# An antibody Fv against a bacterial plasmid stabilization system protein

Target, with residues written without a prefix: MKWEIIYHKDVDDDLKSVGPSAAKRIIHTINKKLTCEPEKFGVPLSHNLKDFQKLRIGDFRLVYQVFQKKVIVFVLAVGPRRDKEIYRSASDRL

Starting Fv, with heavy (H:) and light (L:) chains each numbered sequentially: VH: EVQLVESGGGLVQPGGSLRLSCAASGFTFSSNAMHWVRQAPGKGLEWVASISRSGRYTYYADSVKGRFTISADTSKNTAYLQMNSLRAEDTAVYYCARLKELTLDYWGQGTLVTVSS VL: DIQMTQSPSSLSASVGDRVTITCRASQRVTNSQLYAWYQQKPGKAPKLLIYSASSLQSGVPSRFSGSRSGTDFTLTISSLQPEDFATYYCQQNNKFPLFTFGQGTKVEIK

Backbone model:
Amino acid sequence: MKWEIIYHKDVDDDLKSVGPSAAKRIIHTINKKLTCEPEKFGVPLSHNLKDFQKLRIGDFRLVYQVFQKKVIVFVLAVGPRRDKEIYRSASDRL
Amino acid sequence: EVQLVESGGGLVQPGGSLRLSCAASGFTFSSNAMHWVRQAPGKGLEWVASISRSGRYTYYADSVKGRFTISADTSKNTAYLQMNSLRAEDTAVYYCARLKELTLDYWGQGTLVTVSS
Amino acid sequence: DIQMTQSPSSLSASVGDRVTITCRASQRVTNSQLYAWYQQKPGKAPKLLIYSASSLQSGVPSRFSGSRSGTDFTLTISSLQPEDFATYYCQQNNKFPLFTFGQGTKVEIK
Repeated sequence: MKWEIIYHKDVDDDLKSVGPSAAKRIIHTINKKLTCEPEKFGVPLSHNLKDFQKLRIGDFRLVYQVFQKKVIVFVLAVGPRRDKEIYRSASDRL
Repeated sequence: EVQLVESGGGLVQPGGSLRLSCAASGFTFSSNAMHWVRQAPGKGLEWVASISRSGRYTYYADSVKGRFTISADTSKNTAYLQMNSLRAEDTAVYYCARLKELTLDYWGQGTLVTVSS
Repeated sequence: DIQMTQSPSSLSASVGDRVTITCRASQRVTNSQLYAWYQQKPGKAPKLLIYSASSLQSGVPSRFSGSRSGTDFTLTISSLQPEDFATYYCQQNNKFPLFTFGQGTKVEIK
């Protein structure tokens, strides 16, 4: 089963901000891990990001949701791991 | 018994302004972004604007960017579309629609905006 | 900047006929299942019929079905009924929350 990846519009700017080398690695990881077994690799989030998961990719973090019935992975945000604001800003995008 | 009721449409001259309202009732808001979609007479559907469920993020079609502003008042369960610098090509029925699970699953009945000299 | 082109722009068919409407994206759109079909009757708001390319919305008759083949997305009405007089719109959302609609297909009964 191959999952479709949908990006929030603001992820374009997130990926620009991390730089082209990091952006390529992040996209590669999404296509490798999340298109096949999206629920296996993430850690669940809570509160205002209930139903979302986080995934560490080197020095960066991906915030995404799995829609099992639709066979879709919705990528909401990407940012540096040390960015304490990422969950607040990601939640605001919903 | 979900309802979305648009209001505030009417006749306005080019360069004028109108404010549309979309009042929601009959459902529990928990995670619902709201959208405006318009339809010119005899034409197809055109997405206009979106507002996130928190009200903090807004998105616009290029055709209206800088002239239209979407907002929401959660205490009144109402979304708004402020339309400034109106042009003849803005003449349309304006629908609000709710977003649920990435889909526009319910639409209001629309309000007509006519921009004419 | 994906545009959706529907064909035909209009059609005329008899009650009981099988009707097929096609929607094609202007660019190759892969890995996206956020295609939907809407029905709009004269003087009424659009109504969601099909979401995620092929999933039937609750309360929609089973004669409606959706499918995907490459960049082509198809709505089929297996046996056209008098109440199916309407204009049908496809919709794509490759980058949430932006939405793009096709230009519509008007279905008339002979």

Every structure and binding outcome described here was computed, and none was measured.

## CDR-H3 and the light-chain loops

The first mutant, H:Thr103→Tyr + L:Ser32→Tyr, was predicted to be tolerated, with no clear gain over the starting design. In CDR-H3, H:Thr103 had hydrogen-bonded to target Lys70. The tyrosine packed against that lysine instead, while nearby H:Glu101 exchanged its backbone hydrogen bond to Lys70 for a salt bridge. In CDR-L1, position 32 kept its hydrogen bond to Glu4, which used the binder's backbone and so did not require serine. The changes may have balanced out, and the starting design remained the incumbent, the best design so far.

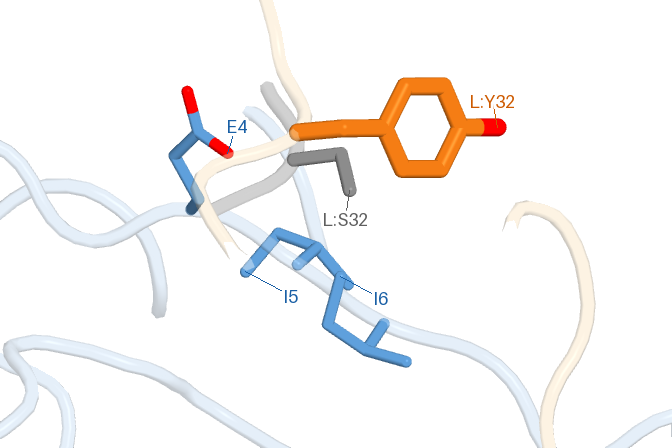
L:Ser32→Tyr beside target Glu4, Ile5 and Ile6, with the old side chain in gray, the new one in orange and target residues in blue. Dashes in these pictures mark polar contacts in a single prediction; only those that persist from model to model count as bonds in the text.

H:Lys100→Glu was predicted to be damaging and was not kept. This CDR-H3 lysine had made no steady contact with the target, yet after the charge reversal the model could not place the Fv with confidence. No lost side-chain contact explained the result.

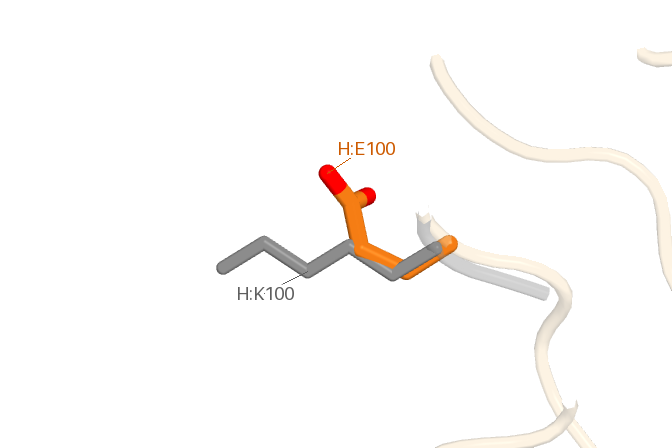
H:Lys100→Glu, with no target residue near enough to be drawn.

With L:Asn94→Gln in CDR-L3, predicted binding was essentially unchanged. Neither amide engaged the target steadily, so lengthening the side chain by a methylene apparently offered little. Elsewhere, H:Tyr59 lost its hydrogen bond and packing with His8 at no evident cost. The incumbent stayed.

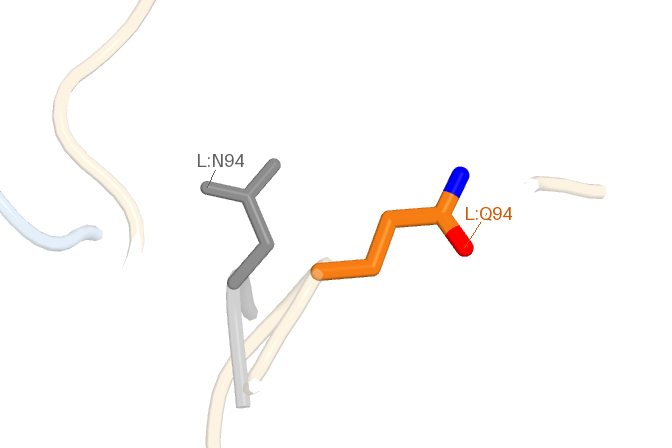
L:Asn94→Gln, shown with no target residue in drawing range.

## CDR-H2 at Asp10 and Asp92

The mutant H:Arg56→Lys + H:Tyr59→Phe was less likely to bind, by the model, and was set aside. In the incumbent, H:Arg56 packed against Asp92 and formed a salt bridge with it. H:Tyr59 lay against His8, Lys9 and Asp10 and hydrogen-bonded to His8 and Asp10. The mutant had no reliable bound arrangement to compare with these contacts. Lysine retains the charge but lacks the flat guanidinium group, and phenylalanine retains the ring but lacks the hydroxyl. Either difference could have mattered, and the paired edits did not separate them.

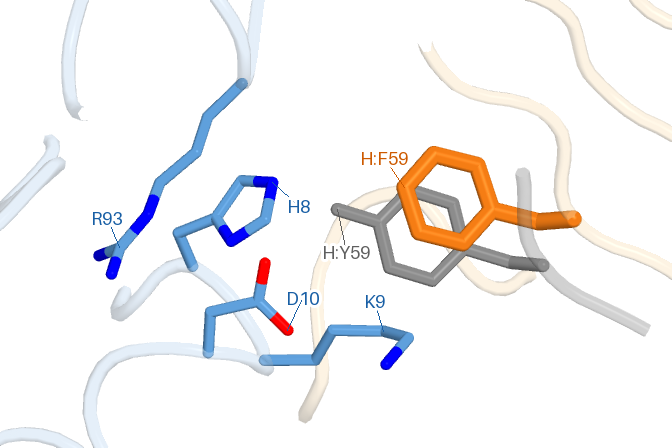
H:Tyr59→Phe near target His8, Lys9, Asp10 and Arg93.

H:Tyr59→Trp alone also gave a predicted loss and was dropped. Again the model found no convincing placement. Tryptophan is bulkier than tyrosine and presents its hydrogen-bond donor at a different position. Together, the two replacements suggested that an aromatic ring was insufficient here, and that this polar patch suited the size of tyrosine and the reach of its hydroxyl.

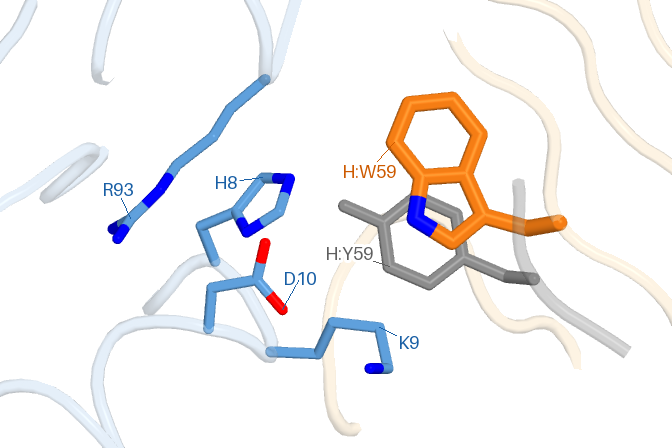
H:Tyr59→Trp near target His8, Lys9, Asp10 and Arg93.

## The light chain against the target's strands

L:Ser52→Thr + L:Phe96→Tyr was predicted to stabilize the complex, and this mutant became the incumbent. In CDR-L2, serine had only grazed Lys70 and Ile72, whereas threonine, with its extra methyl group, packed against both. In CDR-L3, the tyrosine preserved the backbone-to-backbone hydrogen bonds with Tyr7 and Lys9 and the packing on Phe74, and added contact with His8. CDR-H3 also made new packing contacts, H:Glu101 with Lys70 and H:Leu102 with Ile6. Small additions that extended the packing without disturbing the backbone pairing were a plausible explanation, although neither edit could be credited separately.

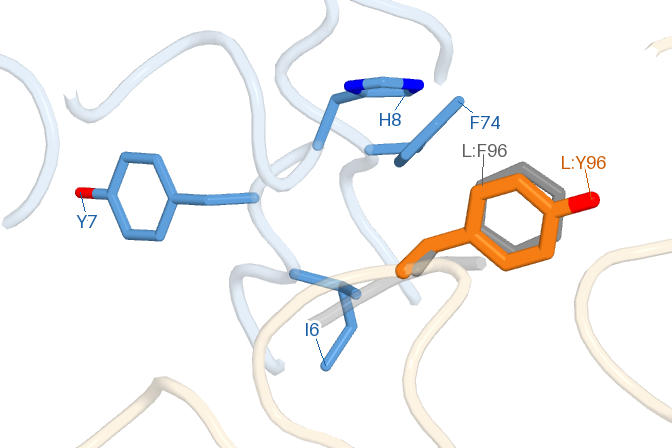
L:Phe96→Tyr among target Ile6, Tyr7, His8 and Phe74.

## CDR-H2 at the target's C terminus

The model judged H:Arg53→Leu to be damaging, so arginine was retained. Both residues packed on Leu94, the target's terminal residue, and both made a backbone-to-backbone hydrogen bond with it. These unchanged contacts did not account for the loss. Arginine's length or charge may have contributed in a way that they did not reveal.

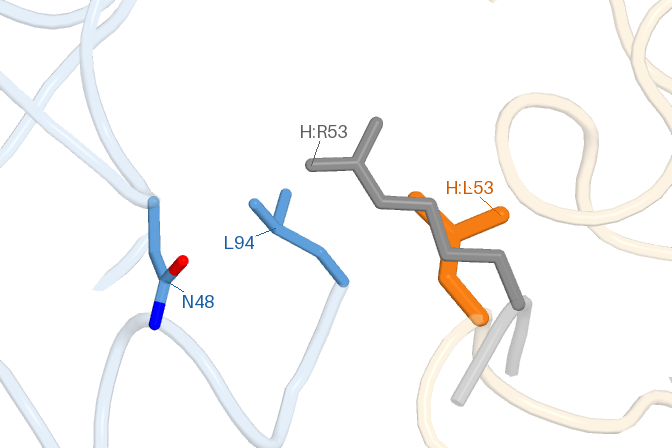
H:Arg53→Leu with target Asn48 and Leu94.

H:Tyr57→Arg brought a predicted gain and was carried forward. The tyrosine had packed against Asp92 and Arg93. Arginine gave up the Arg93 contact in this structure, but stayed against Asp92 and formed a salt bridge with it. A second positive side chain beside H:Arg56 probably suited this acidic residue. Farther away, L:Asn31 gained packing on Tyr7 and L:Ser32 gained a hydrogen bond and packing with Glu4, while H:Leu102 lost contact with Ile6, so the benefit need not have been entirely local.

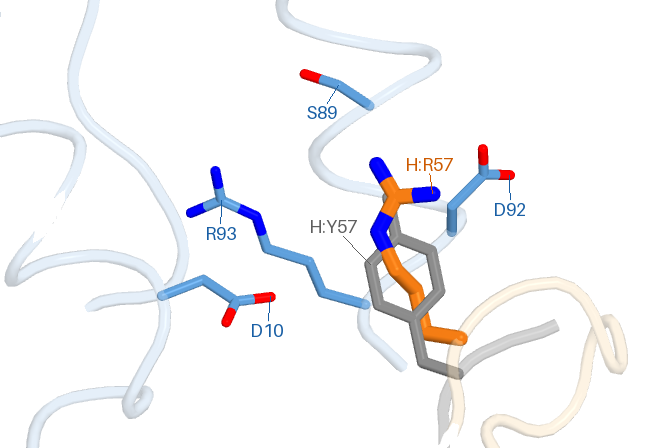
H:Tyr57→Arg with target Asp10, Ser89, Asp92 and Arg93.

## CDR-L3 at Lys9 and Asp12

The edit L:Lys95→Phe was predicted to destabilize the complex and was rejected. Lysine had packed against Lys9 and Asp12 and formed a salt bridge with Asp12. Phenylalanine kept only the packing on Lys9. A ring can rest on the hydrocarbon portion of a lysine but cannot complement a carboxylate, so the missing charge pair was the likely cause.

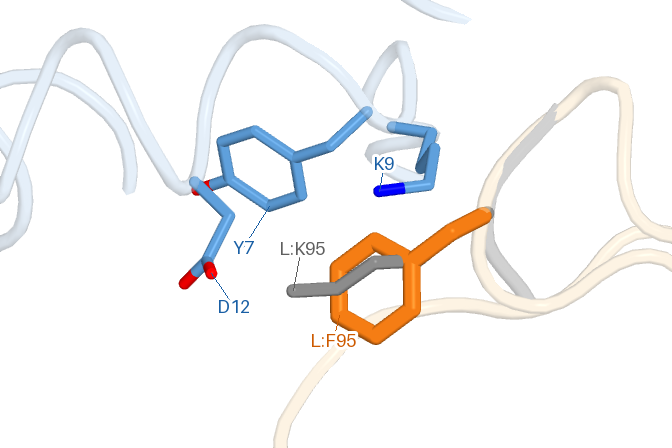
L:Lys95→Phe beside target Tyr7, Lys9 and Asp12.

L:Leu98→Ile proved neutral in the prediction, leaving the incumbent in place. Both isomers packed on Lys9, which suggested that this contact could accommodate either branching pattern. The packing of L:Asn31 on Tyr7 and of L:Lys95 on Lys9 disappeared without an appreciable penalty.

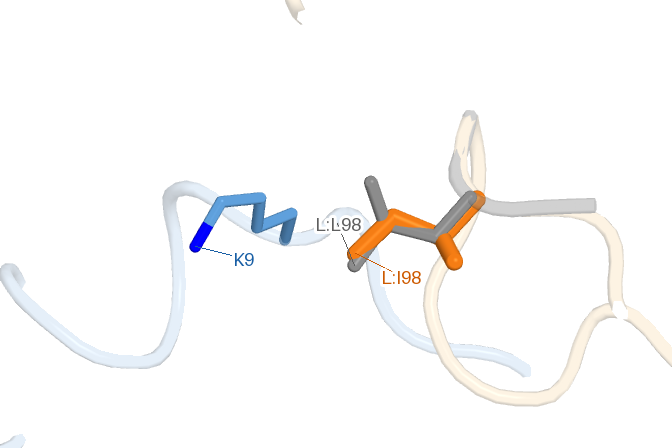
L:Leu98→Ile against target Lys9.

## The heavy-chain loops and their light-chain neighbors

H:Ser52→Ile produced a large predicted loss and was discarded. This CDR-H2 serine had hydrogen-bonded to the backbone of Asp92. Isoleucine, which has no hydroxyl, packed on Leu94 instead. Neighboring contacts failed as well: H:Arg53 lost its backbone hydrogen bond with Leu94, H:Arg56 its packing on Asp92, and H:Tyr59 its hydrogen bond to Asp10. New packing by H:Tyr59 on Lys9 and by H:Leu102 on Ile6 and Ile72 did not compensate. The small, polar serine appeared to help seat the whole loop against the target's tail.

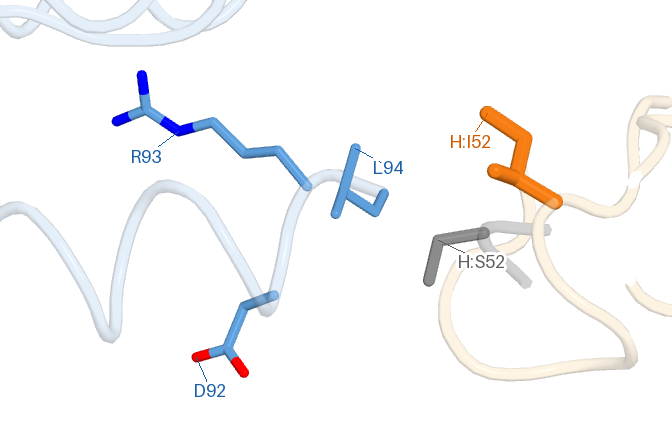
H:Ser52→Ile beside target Asp92, Arg93 and Leu94.

H:Lys100→Glu, now made on the updated incumbent, was predicted to be advantageous and was adopted. Where lysine had no steady partner, the backbone of the glutamate hydrogen-bonded to Lys70. H:Tyr59 gained packing on Lys9 and H:Leu102 regained it on Ile6. Against these gains, H:Arg56 came close to the like-charged Arg88, L:Asn31 left Tyr7, and H:Arg53 lost a hydrogen bond to the backbone of Asn48.

Because the new bond at position 100 used the backbone, the glutamate may have acted through the positioning of CDR-H3. The same edit had been a predicted loss in the starting design, so its value evidently depended on one or more of the edits accepted in between.

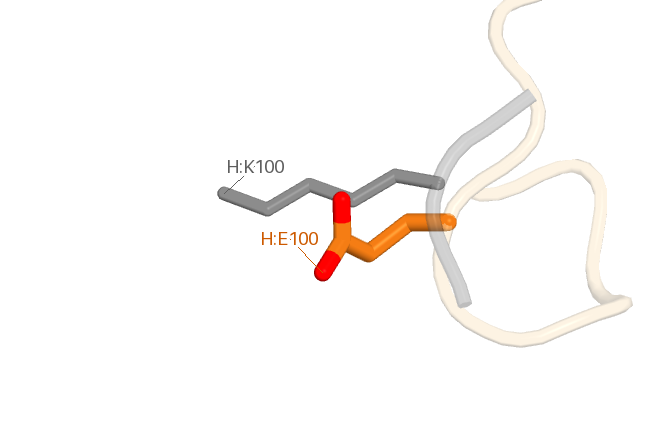
H:Lys100→Glu, with no target residue lying close enough to appear.

A mutant carrying H:Arg53→Tyr was far less likely to bind, by the model, and did not replace the incumbent. Arginine's packing and backbone hydrogen bond with Leu94 gave way to only a glancing contact. The loop's bonds were rearranged: H:Ser52 switched from the backbone of Asp92 to that of Leu94, H:Ser54 also bonded to the Leu94 backbone, and H:Arg57 to the Asp92 backbone. H:Arg56 moved clear of Arg88 but stopped packing on Asp92. The ring seemed to have shifted the loop into a poorer fit. Since leucine had also fallen short, a long, flexible, positive side chain appeared to be preferred here.

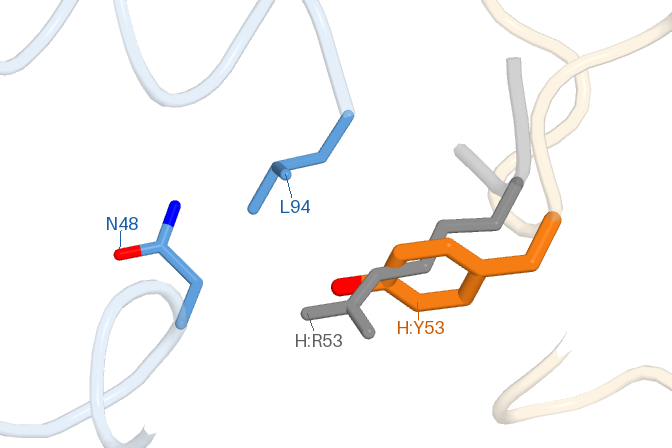
H:Arg53→Tyr with target Asn48 and Leu94.

H:Arg57→Tyr + L:Leu98→Lys was predicted to be severely damaging, and neither edit was kept. In this incumbent, H:Arg57 packed on Asp92 and Arg93, though its earlier salt bridge was no longer seen. The restored tyrosine packed on Asp92 and hydrogen-bonded to it. At light-chain position 98, leucine's packing on Lys9 vanished, and the lysine found no steady partner, perhaps because like charges repelled. The pair both reversed an earlier predicted gain and removed a nonpolar contact, and the share due to each remained unknown.

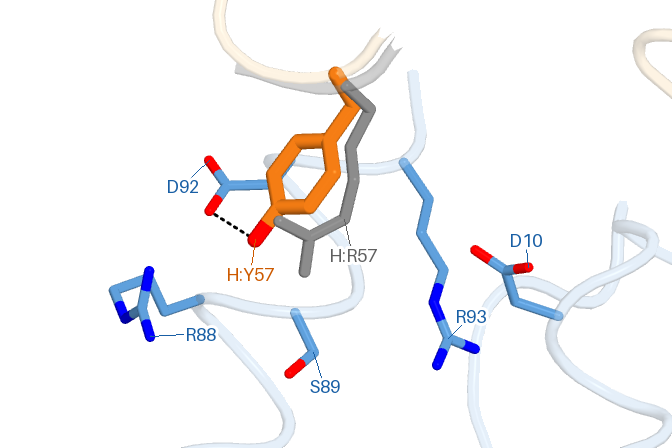
H:Arg57→Tyr with target Asp10, Arg88, Ser89, Asp92 and Arg93.

For H:Ser52→Ile + L:Asn93→Val, the prediction was a steep loss, and the incumbent stood. Isoleucine again traded the hydrogen bond to the Asp92 backbone for packing on Leu94. H:Arg53 again lost its backbone bond with Leu94, and H:Arg56 its packing on Asp92. In CDR-L3, valine merely brushed Ile6, as asparagine had. Contacts gained with Lys70, Ile72 and Tyr7 did not rescue the mutant. Since H:Ser52→Ile had caused a large predicted loss by itself, it was probably the main cause here.

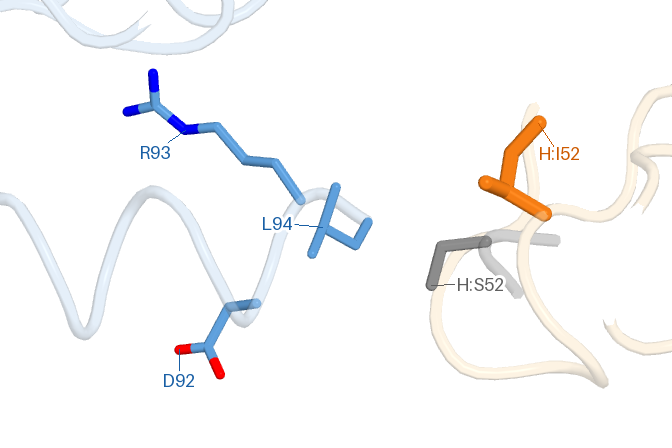
H:Ser52→Ile next to target Asp92, Arg93 and Leu94.

## The resulting interface

The best design carried H:Tyr57→Arg + H:Lys100→Glu + L:Ser52→Thr + L:Phe96→Tyr. It was far more likely to bind than the starting Fv, by the model, and its interface was predicted with confidence.

Its sequence: VH: EVQLVESGGGLVQPGGSLRLSCAASGFTFSSNAMHWVRQAPGKGLEWVASISRSGRRTYYADSVKGRFTISADTSKNTAYLQMNSLRAEDTAVYYCARLEELTLDYWGQGTLVTVSS VL: DIQMTQSPSSLSASVGDRVTITCRASQRVTNSQLYAWYQQKPGKAPKLLIYTASSLQSGVPSRFSGSRSGTDFTLTISSLQPEDFATYYCQQNNKYPLFTFGQGTKVEIK

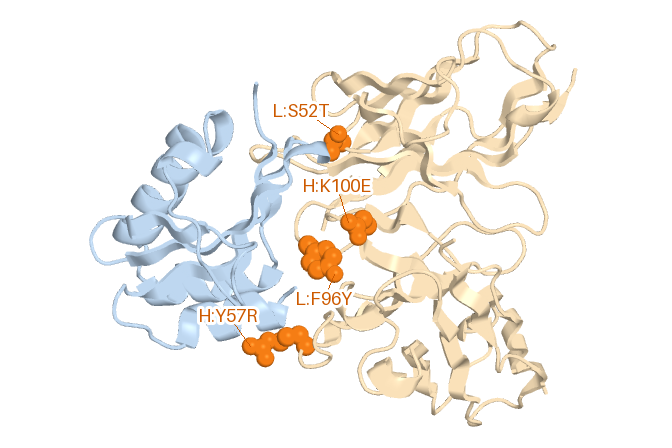
The whole final complex, with the target in pale blue, the Fv in pale orange and the side chains that differ from the start as orange spheres.

At the target's C terminus, the predictions favored a small hydrogen-bonding serine at H:52, facing the Asp92 backbone, and arginines at H:53, H:56 and H:57 along Asp92, Arg93 and Leu94. The support for H:Arg56 came from its salt bridge and a paired edit only. Around His8 to Asp12, they favored tyrosine at H:59, a positive side chain at L:95 for Asp12, and leucine or isoleucine at L:98 against Lys9.

Along the strands, the favored design paired the backbone of L:Tyr96 with Tyr7 and Lys9 and set its ring against His8 and Phe74. H:Leu102, L:Leu34 and L:Thr52 covered the hydrophobic patch of Ile6, Phe67, Ile72 and Phe74, while L:Arg68 formed a salt bridge with Glu4. Lys70 was held by CDR-H3 and L:Tyr51, with glutamate preferred at H:100 only once the other accepted edits were present.

The predictions argued against hydrophobic bulk at H:52, leucine or tyrosine at H:53, tryptophan at H:59 and loss of the charge at L:95. With less certainty, they also disfavored phenylalanine at H:59 and a positive charge at L:98.